The target is a putative nucleotidyltransferase from Clostridiaceae, and the sequence shown may be only one domain of it.

Target sequence: MQDYVLNEIKEIAIKYEVEKVVLFGSRARGDHSETSDYDIAIFEKDLSLISKTLLCSDIEEIHTLKKIDVVFVNKDLNDKVMENIKNEGVVIYEQARNQTD

Starting binder, 78 residues: MDEEVKKLIDKLVELAKKEGIPVSDEKRKAMEDVLSGQEEDPEEYIELALEYYYKKYGGNLKAAIIAVIKILLKLAAQ

Modelled complex:
Amino acid sequence: MQDYVLNEIKEIAIKYEVEKVVLFGSRARGDHSETSDYDIAIFEKDLSLISKTLLCSDIEEIHTLKKIDVVFVNKDLNDKVMENIKNEGVVIYEQARNQTD
Amino acid sequence: MDEEVKKLIDKLVELAKKEGIPVSDEKRKAMEDVLSGQEEDPEEYIELALEYYYKKYGGNLKAAIIAVIKILLKLAAQ
């Protein structure tokens, strides 16, 4: 399934070398409308504040009128949000980092 | 570092107020916490973010300041 917004987010994820990007919320559940928001969880460990700033700016420049809600999972994220991501999330990008480190 | 962060945020909030954008004490503290919670030099961050948005908005410093405040508040809401 091709989604222009998700493809753009994947390219941004590659640019900033985030670990994983997960779509959650109504679009992940499949009960969304065409106008529904994108709920995006970004898993990263060491992204600097300036890098997070630039990443968010790049997402804002995606050519869409739909709202893209981004959360960074590397901190004390609300437990309820974490459960939603784990239970309904669809991984749209993941780094190949299954090395034994 | 906490003193530097407070001065930097006070400057940003002052500039936002001049543009008619009120920033509550709660929002001011949230931005202070984001900058203080990072090992990144807060002055260097502000300088880089302002430079980026300044260029992005065609040399409009006021728009750049507003953009930096908006992004800090967004990151604080995480």

Everything below is computed, not measured: the structures are modelled, and each verdict on binding is a prediction based on how the model scores the interface.

The first mutant carries L75G, on helix 4 of the binder. By the model it is less likely to bind than the baseline, which here is the starting design, so the baseline stays. L75 rests against target residues L49, K52 and F72. G75 has no steady contact with the target, and the binder settles in a different pose. The likely reason is the loss of a greasy side chain from a largely greasy spot.

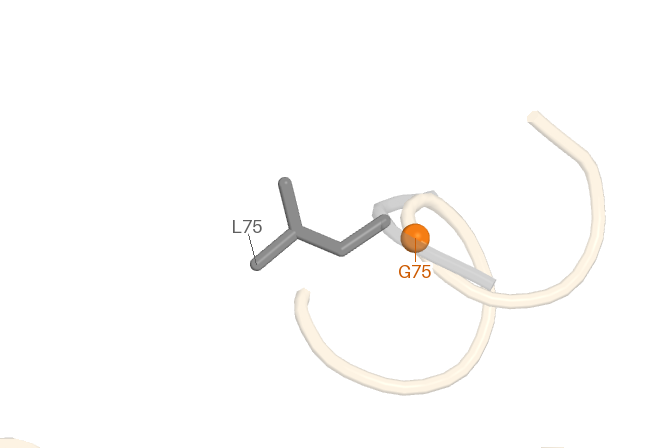
L75G with the old binder laid onto the new pose, old side chain in gray and new one in orange; no target residue (blue) is close enough to be drawn. These views use one predicted model apiece and draw its polar contacts as dashes; the text follows the consensus of the predictions, so the two can differ.

Next comes K56N, on helix 3 of the binder. This mutant is much less likely to bind, by the model, and is dropped. In the baseline, K56 hydrogen-bonds to the target's S57 and forms a salt bridge with its E61. With N56 the model finds no reliable placement for the binder, so there are no new contacts to read. Asparagine is shorter and uncharged, so it probably cannot replace the lysine's pairing with an acidic residue.

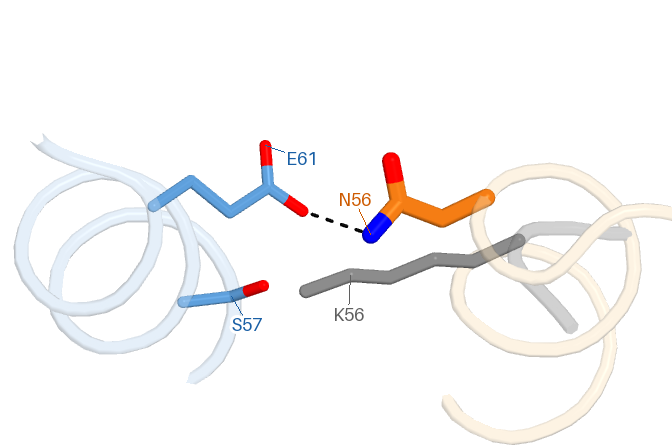
Close-up of K56N, with target residues S57 and E61.

E40D changes a loop residue of the binder. The mutant is more likely to bind, by the model, and becomes the baseline. E40 hydrogen-bonds through its side chain to the backbone of the target's L49 and I50, and lies against both. D40 keeps only the bond to L49. The charge is the same and the side chain shorter, but the contacts shrink, so they do not explain the gain.

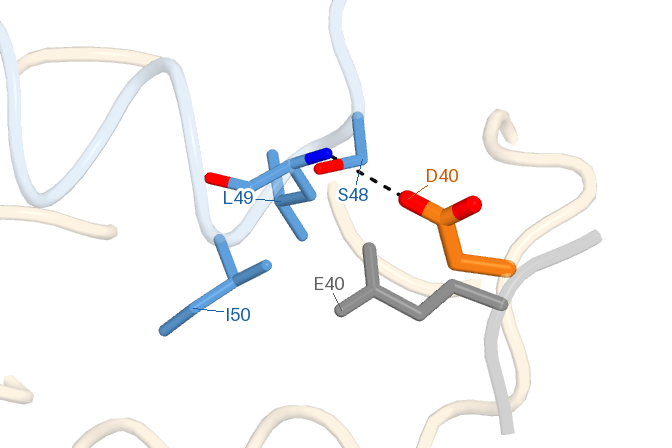
Close-up of E40D, with target residues S48, L49 and I50.

The next mutant combines L48V on helix 3 with I71L on helix 4. It is much less likely to bind, the model predicts, and the baseline is kept. Before the change, L48 touches the target's I50, while I71 sits against T53 and C56. Afterwards the binder has no trustworthy pose. Both mutations swap one greasy side chain for another, and this mutant alone cannot say which does the damage.

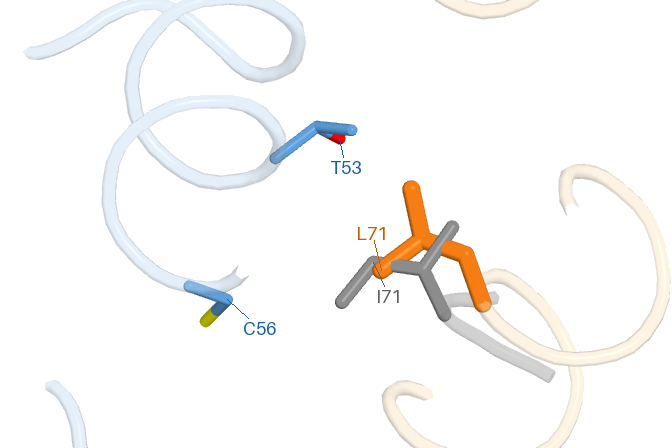
Close-up of I71L, laid onto the earlier design's pose, with target residues T53 and C56.

A67M puts a long side chain on helix 4, where the binder's alanine has no steady contact with the target. By the model, the mutant is less likely to bind, and it is not carried forward. M67 only grazes the target's S57. Y53 gains a hydrogen bond to S57, but Y52 loses its own, and V34 and L48 lose their contacts with L49 and I50. The added bulk may be shifting the neighbouring side chains.

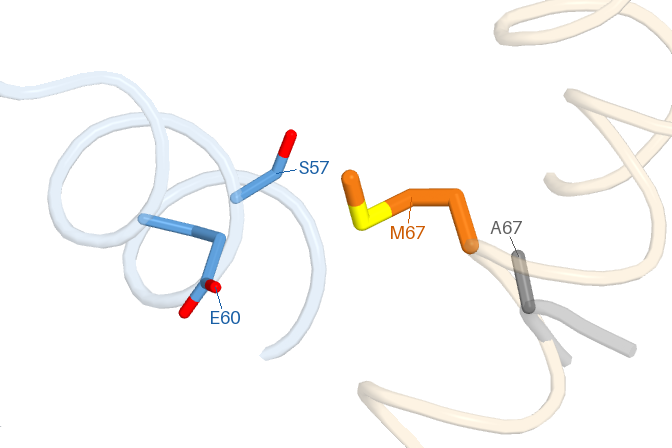
Close-up of A67M, with target residues S57 and E60.

L8V is on helix 1 of the binder, away from the target. The model sees this mutant as about as likely to bind as the baseline, which stays. Neither L8 nor V8 has a steady contact with the target. Elsewhere D40 gains a contact with L49 and L75 loses one. A small trim to a greasy side chain far from the interface would be expected to matter little.

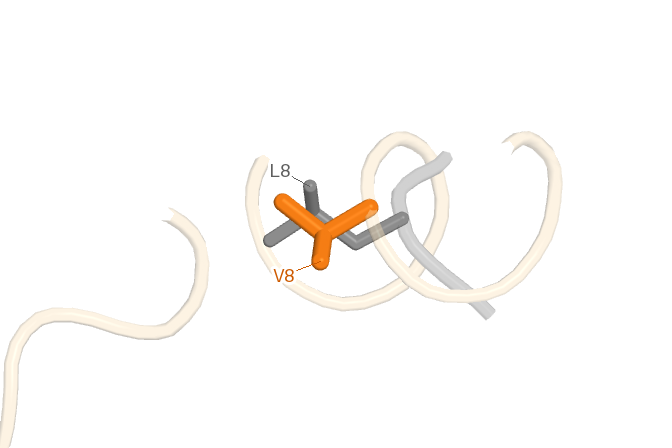
Close-up of L8V, with no target residue close enough to be drawn.

K56E returns to the helix 3 lysine and reverses its charge. The mutant is much less likely to bind, by the model, and is set aside. The baseline's K56 bonds to the target's S57 and pairs with E61; with E56 the pose is no longer reliable. A negative side chain facing E61 should be repelled, which would fit the result.

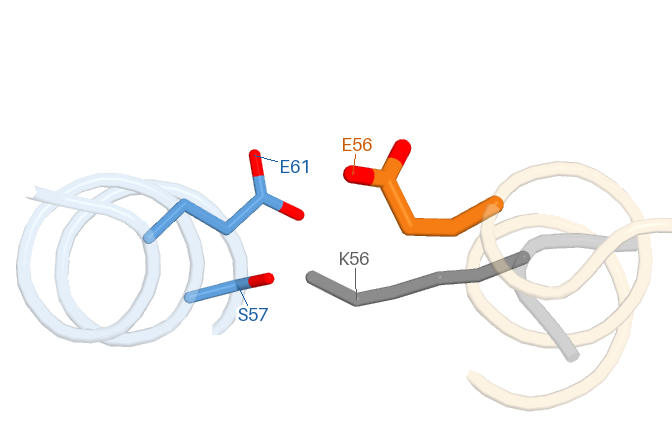
Close-up of K56E, with target residues S57 and E61.

Y52V is also on helix 3. Once more the prediction is that the mutant is much less likely to bind, and the baseline does not move. Y52 lies against the target's L54 and S57 and hydrogen-bonds to S57. The model gives no dependable pose for V52. Valine has neither the ring nor the hydroxyl, so it probably covers too little of this surface.

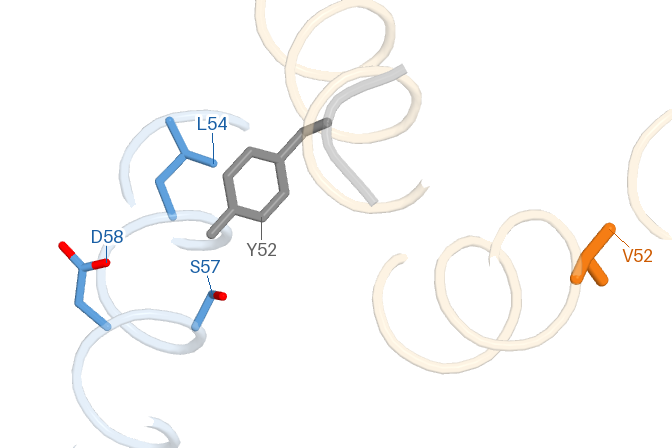
Close-up of Y52V, laid onto the earlier design's pose, with target residues L54, S57 and D58.

Y53E replaces the neighbouring tyrosine with an acid. This mutant is more likely to bind, by the model, and becomes the new baseline, with E40D still in place. Y53 leans on the target's T53 and S57, whereas E53 hydrogen-bonds to S57. Around it, Y52 trades its bond to S57 for bonds to K15 and D58, and I71 reaches S57. D40 loses its bond to the L49 backbone, and K56 its salt bridge with E61. A polar side chain may simply suit this serine and threonine better than a ring does.

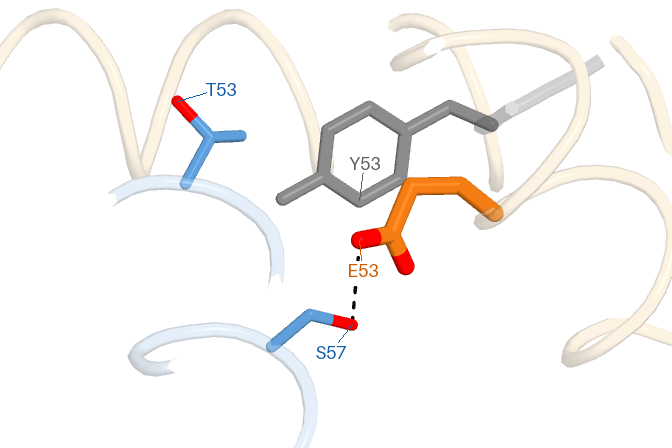
Close-up of Y53E, with target residues T53 and S57.

Y45K is one helical stretch earlier on helix 3. The mutant is much less likely to bind, by the model, and is rejected. Y45 covers the target's L49, I50 and T53 and hydrogen-bonds to T53. With K45 the model cannot place the binder with confidence. Lysine has no ring, and its charge is probably costly against such greasy neighbours.

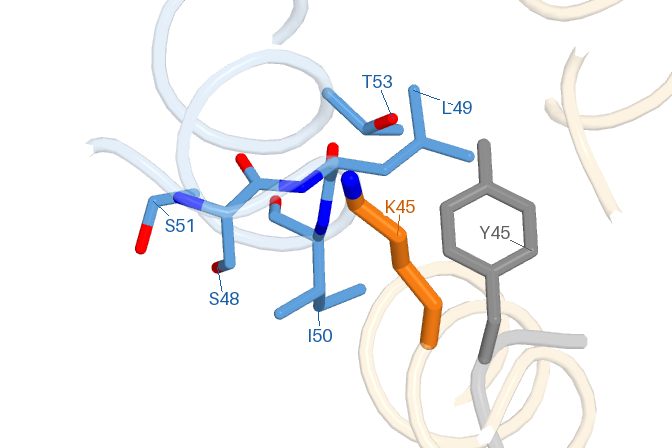
Close-up of Y45K, laid onto the earlier design's pose, with target residues S48, L49, I50, S51 and T53.

Q38W puts a large aromatic side chain in the loop after helix 2. By the model it is less likely to bind, and the baseline holds. Q38 touches only the target's L49. W38 touches S48, L49 and I50, and K56 regains its salt bridge with E61. Those are gains on paper, so the contacts do not account for the poorer prediction.

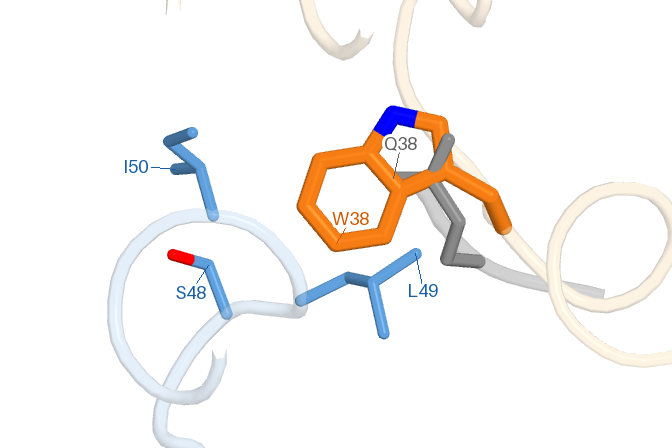
Close-up of Q38W, with target residues S48, L49 and I50.

The next mutant joins Y52W on helix 3 with K70R on helix 4. The model rates it about as likely to bind, and neither mutation is kept. W52 gives up the tyrosine's bonds to the target's K15 and D58 and its contact with S57, but still covers L54. R70 keeps the salt bridge that K70 makes with E60. As V52 fails where W52 is tolerated, a broad aromatic surface may matter more here than the hydroxyl.

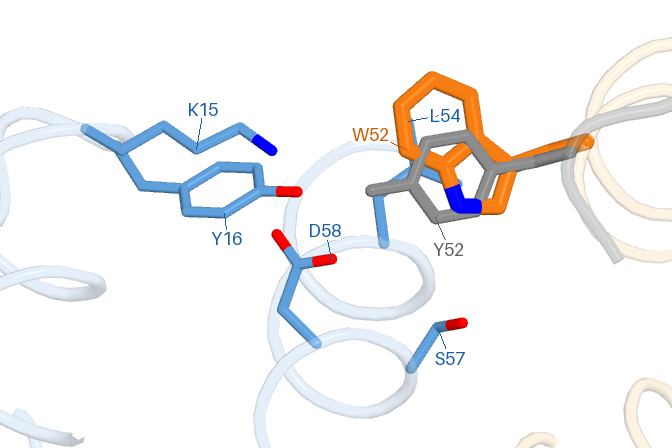
Close-up of Y52W, with target residues K15, Y16, L54, S57 and D58.

K56N comes back, now together with K74R on helix 4. This mutant is much less likely to bind, by the model, and the baseline remains. K56 sits against the target's E61, and K74 forms a salt bridge with E60; N56 and R74 have no steady contact with the target. Y52 also loses its bond to K15. K56N alone gives an equally poor prediction on an earlier baseline, so it may well be responsible, but the share of K74R is unknown.

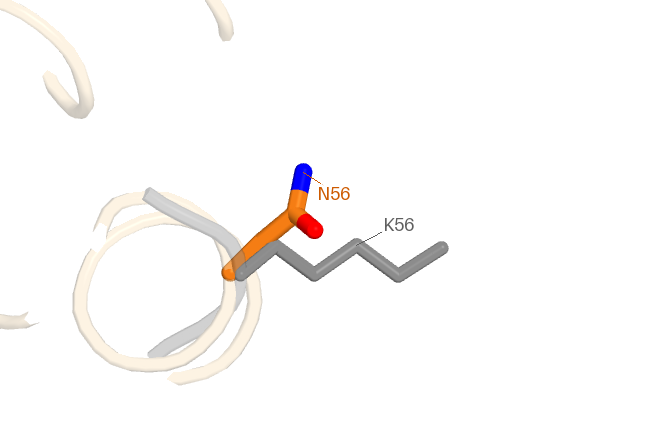
Close-up of K56N with the old binder laid onto the new pose, and no target residue close enough to be drawn.

L48R puts a charged side chain on helix 3 in place of a greasy one. The prediction barely moves: the mutant is about as likely to bind, and the baseline is unchanged. Both L48 and R48 touch the target's I50. Arginine's long carbon chain can probably cover I50 much as leucine does.

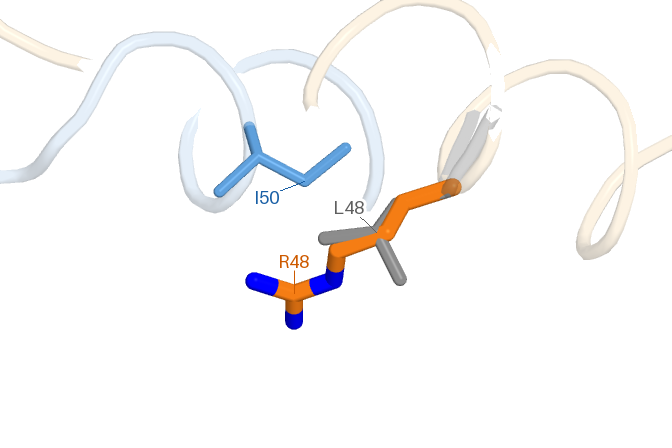
Close-up of L48R, with target residue I50.

Q78I alters the last residue of the binder. The mutant is less likely to bind, by the model, and is discarded. The side chain of Q78 hydrogen-bonds to the backbone of the target's V70 and F72 and rests on V71. I78 has no steady contact with the target. Isoleucine's side chain cannot hydrogen-bond, which likely explains the loss.

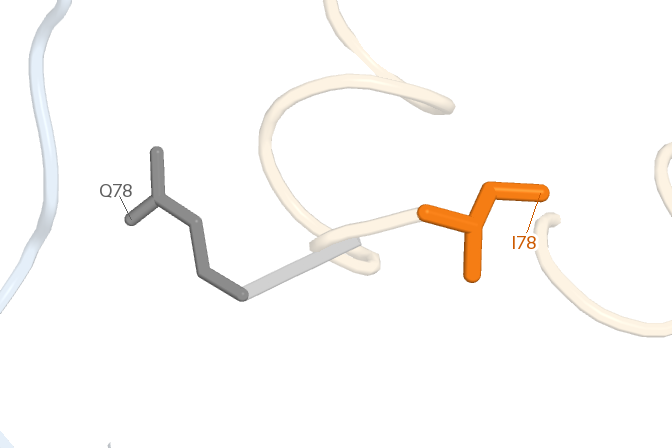
Close-up of Q78I with the old binder laid onto the new pose, and no target residue close enough to be drawn.

K70R and I71L are neighbours on helix 4, tried here as a pair. The model calls the mutant about as likely to bind, so the baseline stands. R70 keeps the salt bridge with the target's E60, and L71 keeps the contacts of I71 with T53, C56 and S57. L75 also picks up L49 and T53. Both mutations preserve the character of the side chain, which fits the flat result.

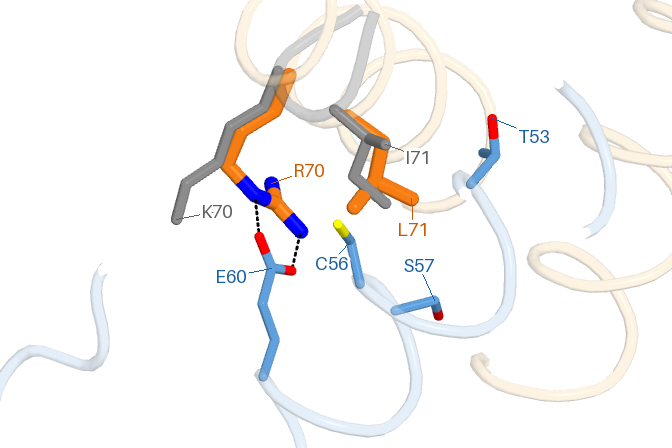
Close-up of K70R and I71L, with target residues T53, C56, S57 and E60.

A49T is on helix 3, where the binder's alanine only skims the target's I50 and T53. This mutant, too, is about as likely to bind, by the model, and is not adopted. T49 sits more firmly against T53, while L48 loses its contact with I50. The gain and the loss may cancel out.

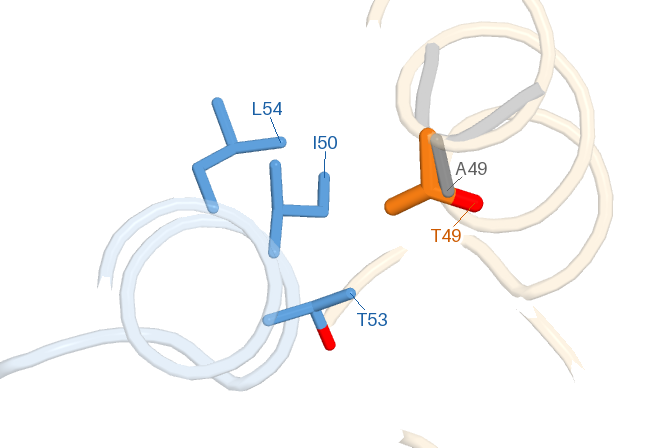
Close-up of A49T, with target residues I50, T53 and L54.

R28K is on helix 2, away from the target. The model expects the mutant to be about as likely to bind, and the baseline does not change. Neither side chain has a steady contact with the target, and the positive charge is kept, so little should change.

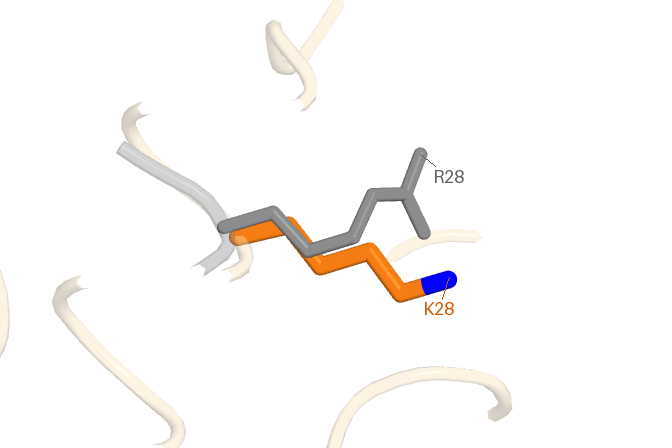
Close-up of R28K, with no target residue close enough to be drawn.

The last mutant pairs L8V on helix 1 with Q38S in the loop. It is more likely to bind, by the model, and becomes the baseline. V8 is still clear of the target, and S38 still touches L49. D40 now lies against L49 and hydrogen-bonds to the backbone of both L49 and I50, while V34 loses L49. L8V alone makes no real difference on an earlier baseline, which points towards Q38S, though Q38S is never tested by itself.

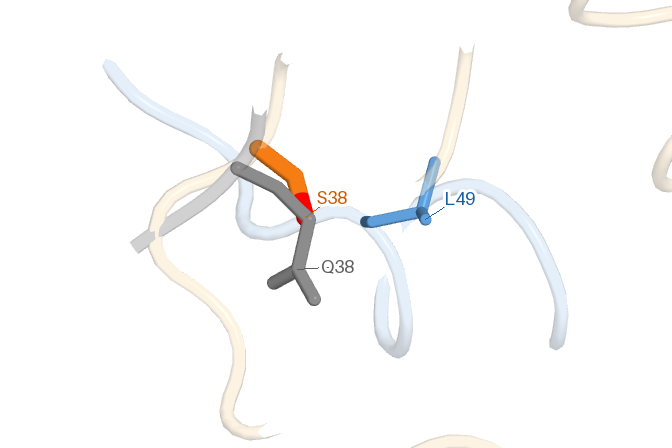
Close-up of Q38S, with target residue L49.

This is the best design overall. It carries L8V, Q38S, E40D and Y53E, and by the model it is much more likely to bind than the starting design.

Final binder: MDEEVKKVIDKLVELAKKEGIPVSDEKRKAMEDVLSGSEDDPEEYIELALEYEYKKYGGNLKAAIIAVIKILLKLAAQ

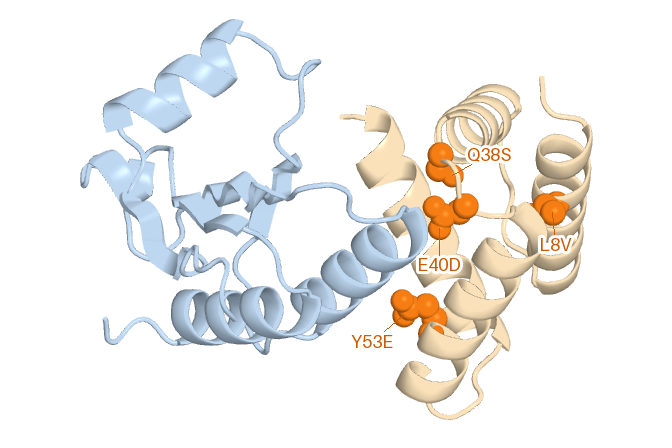
The whole final complex, with the target in pale blue, the binder in pale orange, and the side chains that differ from the start as orange spheres.

The predictions favor a binder that meets this target with a greasy, aromatic centre and a charged, polar rim. Against the target's L49, I50, T53 and L54, the binder wants tyrosine at 45, not lysine, and a large aromatic at 52, not valine. Leucine at 75 is favored over glycine. Position 71 accepts isoleucine or, alongside K70R, leucine. Position 48 tolerates arginine; valine there is doubtful, as it appears only in a failed pair.

Near the target's acidic E60 and E61, positive charge is favored. Lysine at 56 is the clearest case, since both asparagine and glutamate are predicted to do badly. Position 70 seems content with lysine or arginine, though arginine is tried only in pairs, and lysine at 74 is best left alone until R74 is tested by itself. Beside S57, glutamate at 53 is preferred to tyrosine.

At the edges, the target's exposed backbone wants partners that can hydrogen-bond: aspartate at 40 for L49 and I50, and glutamine, not isoleucine, at 78 for V70 and F72. Position 38 seems to suit a small polar residue better than tryptophan, with the caveat that serine arrives together with L8V. Bulk at 67 is best avoided. Positions 8 and 28 lie away from the target, and the conservative changes tried there matter little on their own.